# Side-chain swaps in a minibinder against a single-stranded DNA-binding protein

The target, an Actinomycetota single-stranded DNA-binding protein, has the sequence: MAGEVSVTIVGNLADDPELRYTQGGVAVVSVRVGSTPRTLNRSTNEWVDGETVWVRCTAWREAAENVAQSLTKGTRVVVTGRLKAPSAYQSAQGEARASLELEIDEIGPSLRYATASITRRSREGGPAQVESPWGEAKASASTADAWANPATQAVDEAPF

The starting design, a 66-residue minibinder, has the sequence: SPKEEEDALFAAYQRAYDEAWDRYLRAAREHGGSKEASDRLFEELMRELDRLWQEFMDRIEARRRQ

The two are predicted to dock like this:
């Protein structure tokens, strides 16, 4: 137990993910997720949208690249991550405020209203020539040339 | 409209975000020859990005109050 606040947010991307690279070549992505609560208006029996809550969510390294390649503006997503300690600041009116920011642990498209196709990431982002072990490889060929099993690698887990 | 105003605030935030990244990359090319200098420039970028987000949120809240 890390003592961090873990949250799950469901919402829609405000814009396409913003993929960037540091000078050292480390990928980082920022996504802004809007969650708009709805409440039932009992007088009209209609659902009414409340104010959208915006959360800036950050992912690093290979996850950042996968996010940028997979999700677009408007995509409904489920995000699980660690809430960054709220940094307090003072508004122009002198009120104490806190920002909402999240380090992404997991993110995926919501399938409530859409379908998705999943492309498995190759071991090294490999070249276009990939032998399919079930489409063309015989059992013997899978032992000779088609090293299709991605190697399990120790992943550097410094999300920041 | 309120939605158009929030969209404009978001667009301004996005421009500032892009500009901050551009400044960092230029500075890193020009002055980031050591690990210490590169790390300092990146930390400055991170603080600036946090500040830009906080200002955007504050502006959104202010517009929603009036």
């Amino acid at each position: 137990m890390a003592g961090e606040v873990s949250v799950t947010i469901v919402g829609n991307l405000a814009d396409d993910p913003e993929l960037r690279y540091t000078q050292g070549g480390v990928a980082v992505v920022s996504v802004r997720v809007g969650s708009t609560p709805r409440t039932l208006n009992r007088s009209t029996n209609e659902w009414v949208d409340g104010e959208t809550v915006w959360v800036r969510c950050t992912a690093w390294r290979e996850a950042a690249e996968n996010v940028a390649q997979s999700l677009t503006k408007g995509t409904r997503v489920v995000v699980t991550g660690r809430l960054k300690a709220p940094s307090a600041y003072q508004s122009a009116q002198g009120e104490a405020r806190a920002s909402l920011e999240l380090e992404i642990d997991e993110i995926g498209p919501s399938l409530r209203y859409a379908t998705a196709s999943i492309t498995r990431r190759s071991r090294e982002g490999g070249p276009a020539q990939v032998e399919s072990p079930w489409g063309e490889a015989k059992a013997s060929a899978s032992t000779a040339d088609a090293w299709a099993n991605p190697a399990t690698q120790a992943v550097d887990e410094a999300p920041f | 409209s309120p939605k158009e105003e929030e969209d404009a605030l978001f667009a301004a935030y996005q421009r500032a975000y892009d500009e901050a990244w551009d400044r960092y990359l230029r500075a890193a090319r020009e002055h980031g020859g050591s690990k210490e200098a590169s790390d300092r420039l990146f930390e400055e970028l991170m603080r600036e990005l946090d500040r830009l987000w906080q200002e955007f949120m504050d502006r959104i809240e202010a517009r929603r109050r009036q």

The site consists of target strands and adjoining loops. The binder's first helix lies along target D15, E18, R20, Q23 and R32, while its second runs past target W60, R56, W54, Y89, R97 and E51. Every structure and binding outcome described here comes from computational prediction rather than measurement. Each mutant is compared with the working design, the best variant up to that point.

## 1. R64L

Predicted engagement of the target wanes with R64L. Binder R64, near the end of helix 2, forms a salt bridge with target E51 and a hydrogen bond to the backbone of target T52. Leucine can supply neither, which may explain why the mutant has no reliable docked position.

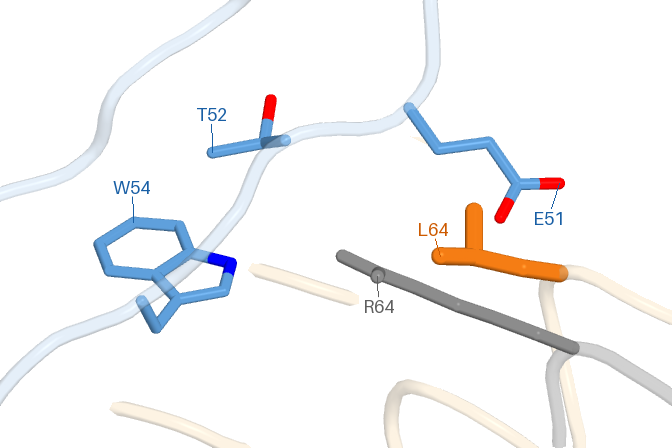
R64L beside target E51, T52 and W54, with the old side chain gray, the new one orange and target residues blue. Here and below, any dashes link polar atoms that lie close in one sampled model; some don't hold up in repeat predictions, and the text doesn't count them.

## 2. R64Y

When it comes to R64Y, modelled binding gets worse. Tyrosine can donate a hydrogen bond but lacks the positive charge that complements target E51. That loss is a plausible cause, although the mutant cannot be placed with confidence.

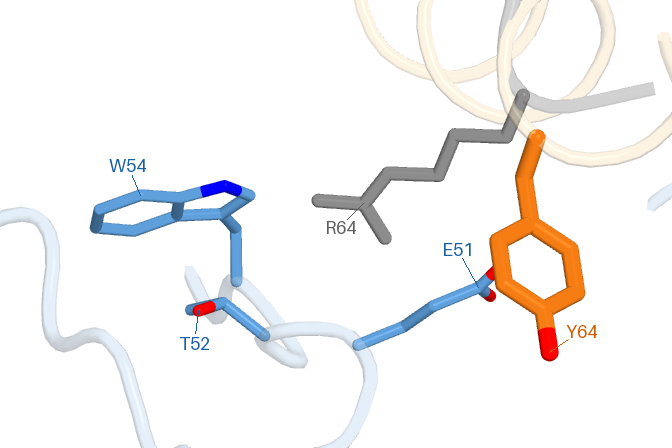
R64Y, laid onto the earlier design's pose, near target E51, T52 and W54.

## 3. M46K

Swapping in M46K is expected to make a weaker binder. Binder M46, in helix 2, has no consistent target partner, and the mutant's placement is uncertain, so the contacts leave the decline unexplained.

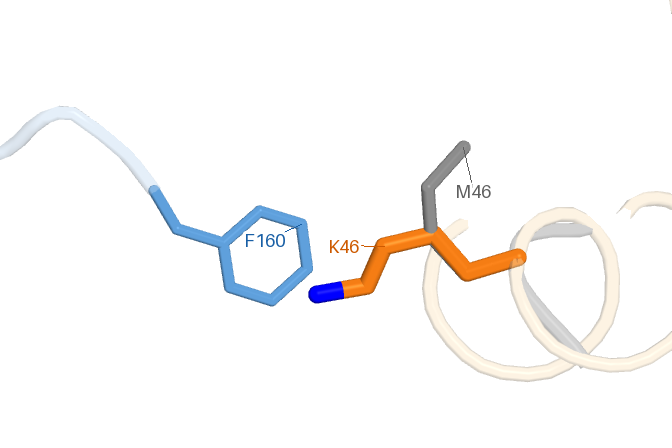
M46K, laid onto the earlier design's pose, with target F160.

## 4. Y17D

Y17D improves predicted affinity and joins the working design. The helix 1 tyrosine rests against target E18, whereas aspartate just grazes target R20, and binder Q14 gains a hydrogen bond to target D15. A negative charge may suit this neighbourhood of target arginines.

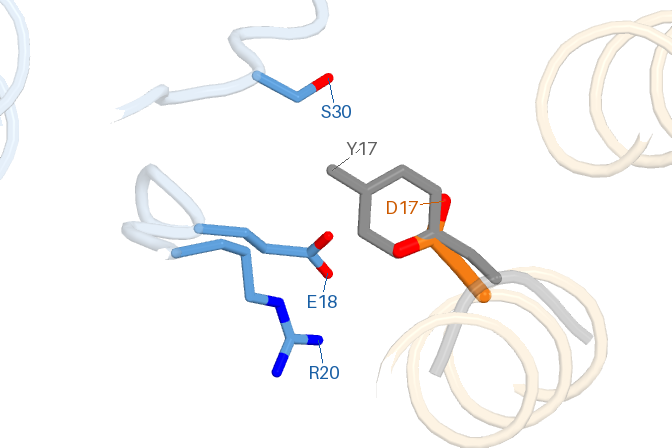
Y17D with target E18, R20 and S30.

## 5. L49Q and R64T

Computed engagement falls sharply with L49Q and R64T. In helix 2, the backbone of binder L49 hydrogen-bonds to target R56, while binder R64 now only brushes target E51, T52 and W54. The mutant finds no dependable pose. It sacrifices both a hydrophobic side chain and a positive charge, and their effects cannot be separated.

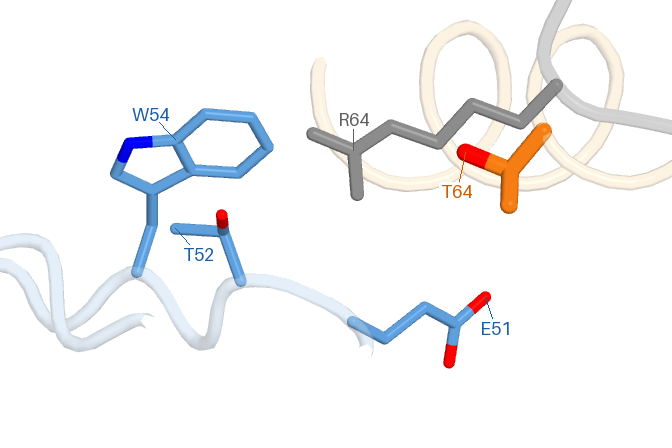
R64T near target E51, T52 and W54.

## 6. Q54V and M57Y

With Q54V and M57Y, both in helix 2, predicted binding gets worse. Valine keeps the glutamine's contact with target Y89, but tyrosine only skims target V53 and W54, where methionine packed against W54. Binder L49 also loses its backbone hydrogen bond to target R56. The fit appears looser, though either swap could be responsible.

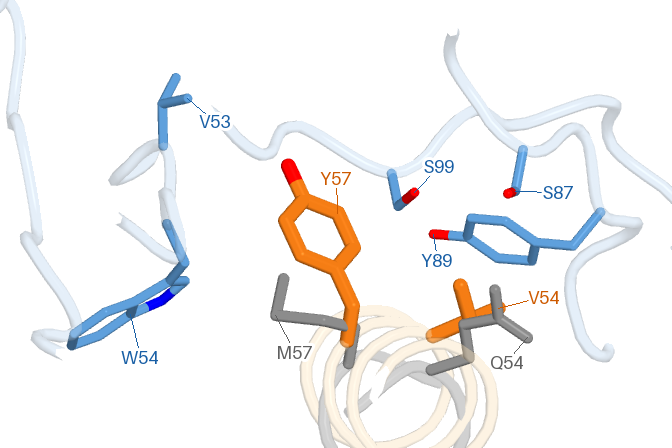
Q54V and M57Y among target V53, W54, S87, Y89 and S99.

## 7. A28Y

Introducing A28Y leaves a weaker binder in the model. Both side chains meet target Q23 from helix 1, so the larger ring finds no new partner. The distant salt bridge between binder E61 and target R97 disappears, perhaps because the added bulk shifts the binder.

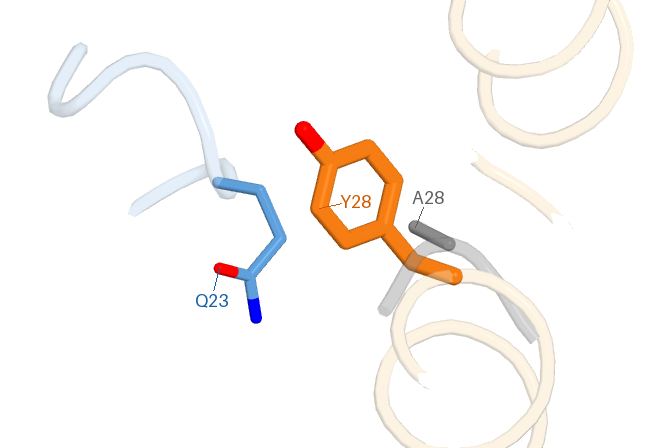
A28Y beside target Q23.

## 8. L25I and F42P

L25I with F42P greatly weakens predicted affinity. Binder L25, in helix 1, lightly touches target Y21, T22 and Q23, while binder F42, in helix 2, sits against target T22 and W60. No trustworthy pose emerges for the mutant. Proline removes an aromatic ring and tends to disrupt helices, making it a suspect, but neither swap is tested alone.

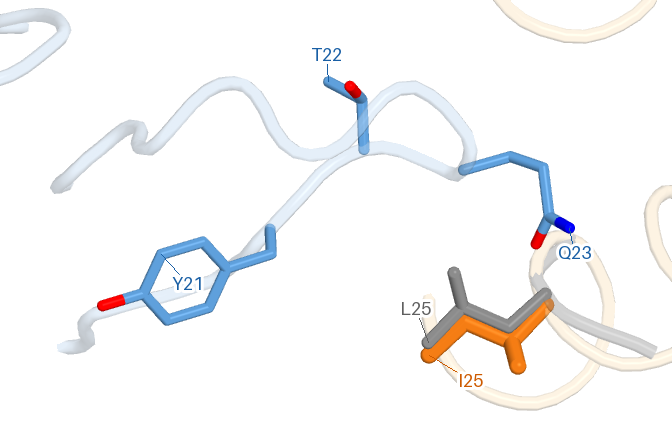
L25I, laid onto the earlier design's pose, near target Y21, T22 and Q23.

## 9. D7W

Modelled engagement intensifies greatly with D7W, which is carried forward alongside Y17D. The aspartate, early in helix 1, makes no stable target contact. Tryptophan reaches target A14 and W54, and binder F10 now meets that same W54. The large ring probably completes a hydrophobic cluster that a short, charged side chain cannot join.

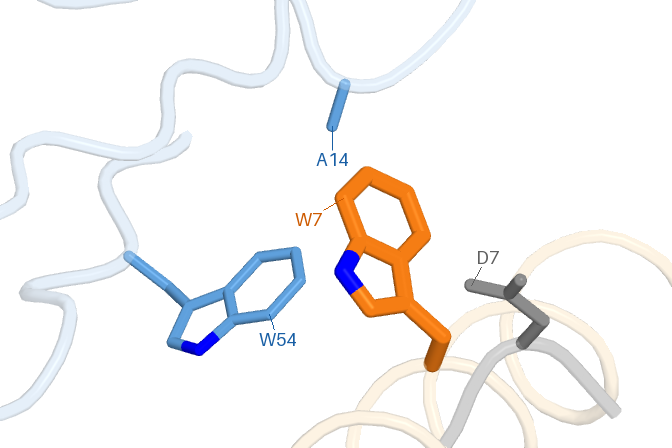
D7W with target A14 and W54.

## 10. R64Y on the current working design

As for R64Y in this background, predicted binding gets much worse. Tyrosine still lies against target E51 but forfeits the salt bridge and the hydrogen bond to the target T52 backbone. Binder D17 also loses a salt bridge it has by now formed with target R32. New contacts from binder K3 to target T52 and binder E61 to target R97 apparently cannot compensate, suggesting that packing alone is insufficient at position 64.

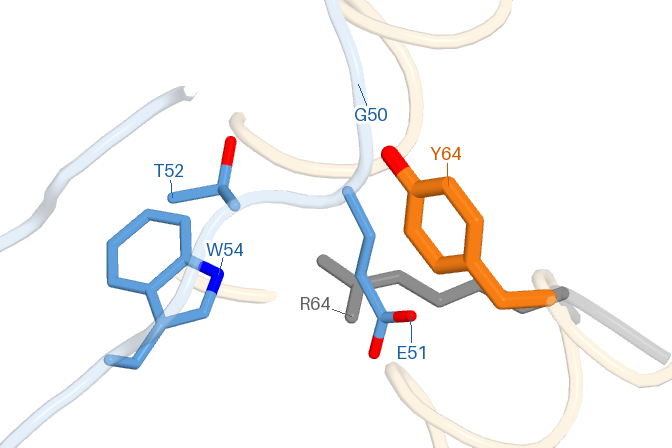
R64Y among target G50, E51, T52 and W54.

## 11. E61D

Swapping in E61D is predicted to leave a roughly equal binder, and the swap is not kept. The helix 2 glutamate has only a glancing contact with target R97, whereas aspartate forms a salt bridge. Surface ion pairs compete with water, which may limit the benefit.

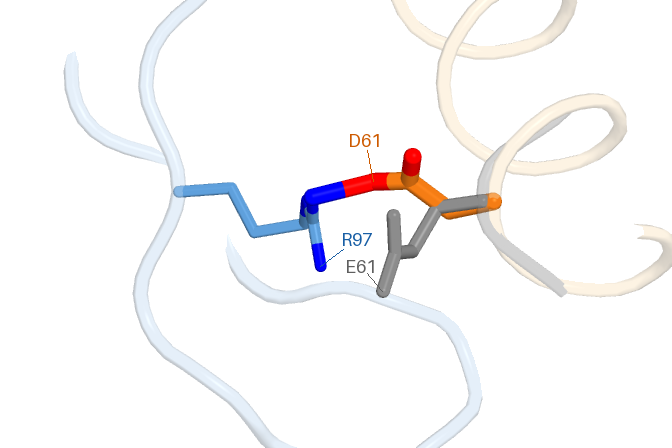
E61D beside target R97.

## 12. W7K and Y13W

W7K with Y13W severely weakens computed affinity. Lysine removes the ring lying against target A14 and W54. Further along helix 1, binder Y13 packs against and hydrogen-bonds to target R32, an arrangement that bulkier tryptophan may not reproduce. The mutant has no reliable placement, and either change could contribute.

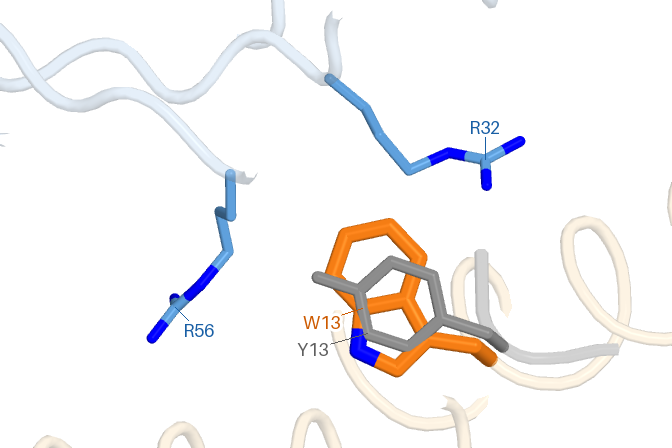
Y13W near target R32 and R56.

## 13. W21Y

Predicted engagement persists essentially unchanged with W21Y, so tryptophan stays. The smaller helix 1 ring keeps target R20 but loses target V28. Binder D17 gains a salt bridge to target R20, and binder L25 and A28 pick up target W134, with A28 leaving target Q23. These gains and losses may cancel.

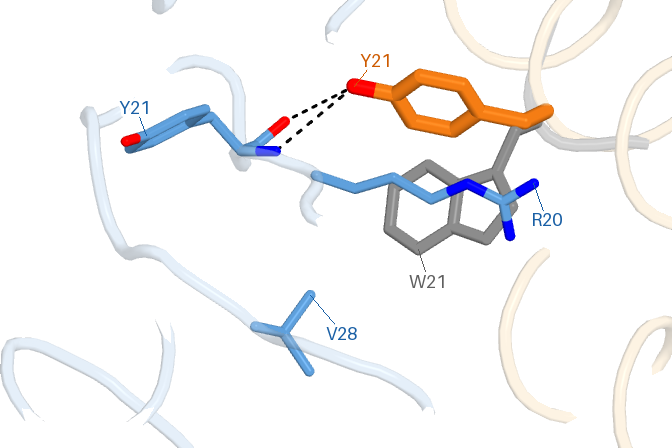
W21Y with target R20, Y21 and V28.

## 14. Q14L and L25E

When Q14L and L25E are combined, modelled binding gets better, and both helix 1 swaps enter the working design. Leucine gives up a hydrogen bond to target D15 but lies against both D15 and target R32. Glutamate replaces a marginal contact with target Y21 by a salt bridge to target R20. Elsewhere, binder S38 settles against target Q23 and binder Q54 loses its hydrogen bond to target S87. Added packing, charge pairing or both may account for the gain.

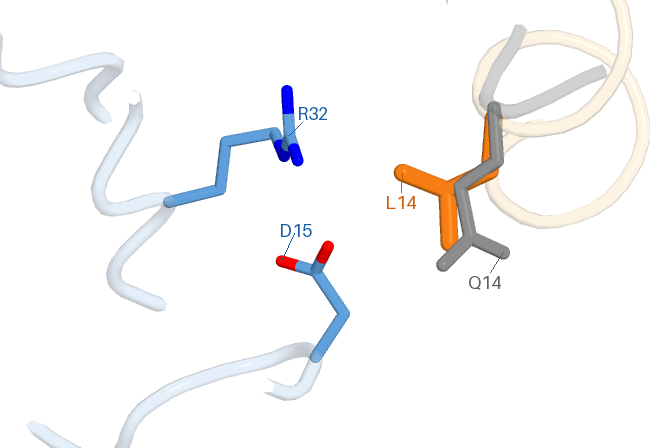
Q14L beside target D15 and R32.

## 15. D18N

Introducing D18N is expected to give about as good a binder, and the working design stands. Binder D18, in helix 1, pairs with target R20 but lies near the negative target E18. Asparagine removes that repulsion and hydrogen-bonds to R20, which gains a salt bridge from binder D22. The trade seems even.

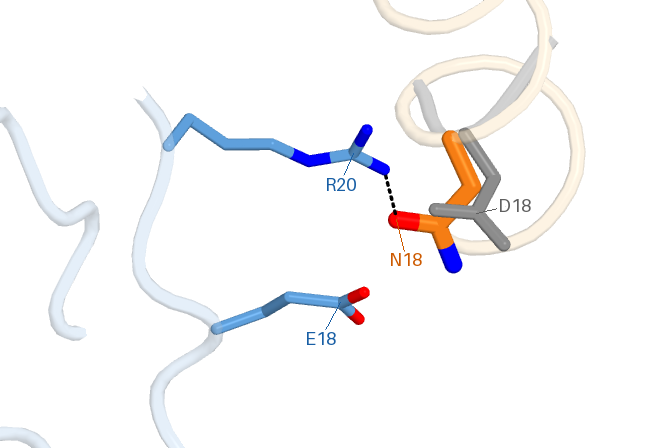
D18N with target E18 and R20.

## 16. M57Y

M57Y alone leaves predicted affinity about as it is and is not adopted. Methionine now merely brushes target W54 and Y89, while tyrosine contacts target W54 and S99 and hydrogen-bonds to the backbones of target W54 and L100. Binder D50 and W53 gain polar contacts, and binder D58 leaves target S91. The richer contacts do not explain the tie. Q54V may therefore have caused the decline in mutant 6, although the backgrounds differ.

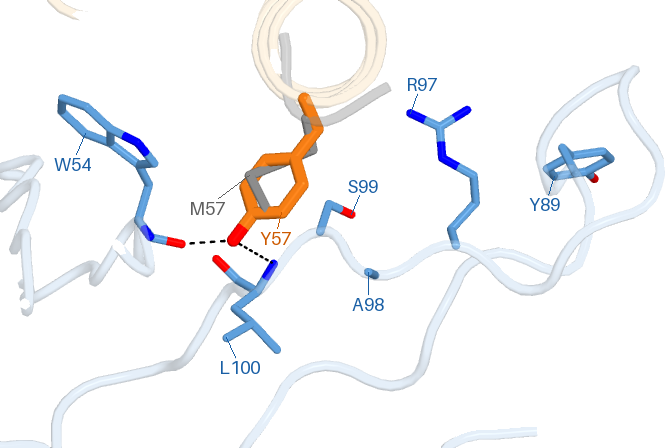
M57Y among target W54, Y89, S99 and L100.

## 17. F42L

Computed engagement holds about steady with F42L, and phenylalanine is retained. Leucine keeps target T22 but loses target W60, which binder M46 takes up. This may offset the smaller side chain, though contacts from binder E25, S38 and L49 also lapse without evident cost.

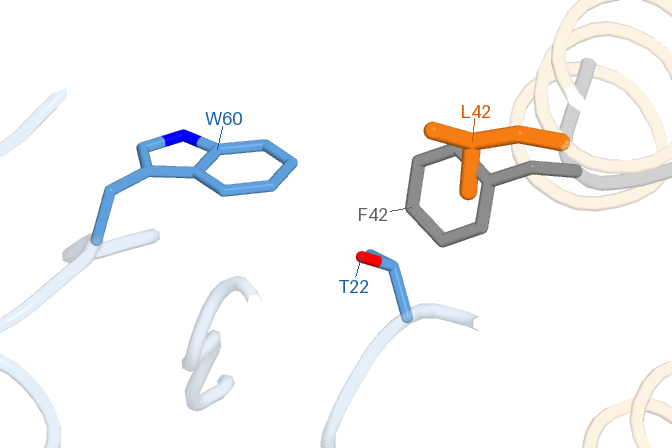
F42L beside target T22 and W60.

## 18. K3R and D17E

With K3R and D17E, predicted binding stays about where it was, and neither is carried forward. At the start of helix 1, lysine grazes target T36, D49 and G50, whereas arginine lies against the target's terminal F160 and hydrogen-bonds to its backbone. Glutamate preserves the aspartate's salt bridge to target R32, suggesting that either acid serves at position 17.

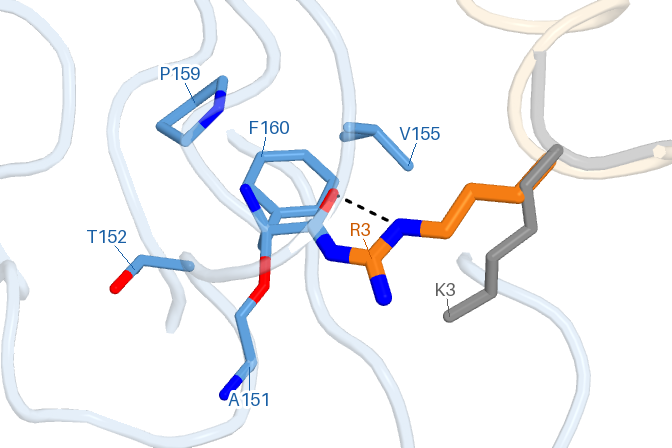
K3R, with the old binder laid onto the new pose, near target V155, P159 and F160.

## The resulting design

The best design overall carries D7W, Q14L, Y17D and L25E: SPKEEEWALFAAYLRADDEAWDRYERAAREHGGSKEASDRLFEELMRELDRLWQEFMDRIEARRRQ

It is predicted to bind far better than the start, and its interface is modelled with confidence.

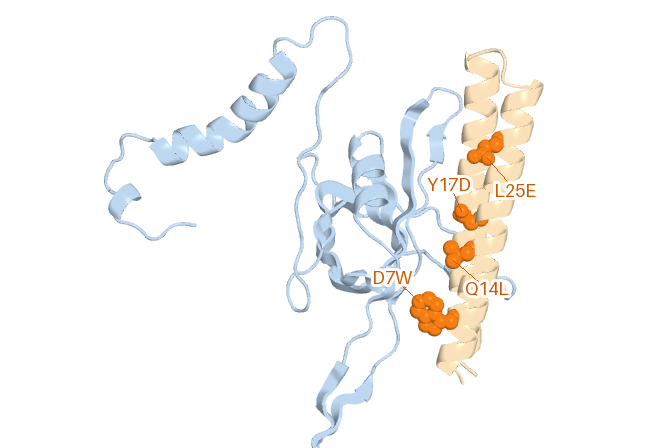
The whole final complex, with the target pale blue, the binder pale orange and side chains that differ from the start as orange spheres.

## What the target wants from a binder

Along binder helix 1, the predictions favor tryptophan at position 7, joining F10 against target A14 and W54, and an acid at 17, facing target R32. Leucine at 14 and glutamate at 25 are favored as a pair, meeting target D15 and R32, and target R20, respectively. Binder Y13 also holds target R32, while position 21 accepts tryptophan or tyrosine against target R20.

Along binder helix 2, they favor arginine at 64 for target E51 and the T52 backbone. Position 42 accepts phenylalanine or leucine against target T22. Binder D50 pairs with target R56 and binder W53 covers target W54 to R56, though neither is varied.

The predictions argue against leucine or tyrosine at binder position 64, tyrosine at 28, lysine at 46 and, less certainly, proline at 42 or valine at 54. Extra polar contacts at 57 or 61 bring no clear advantage, whereas aromatic packing from position 7 accompanies the largest predicted gain.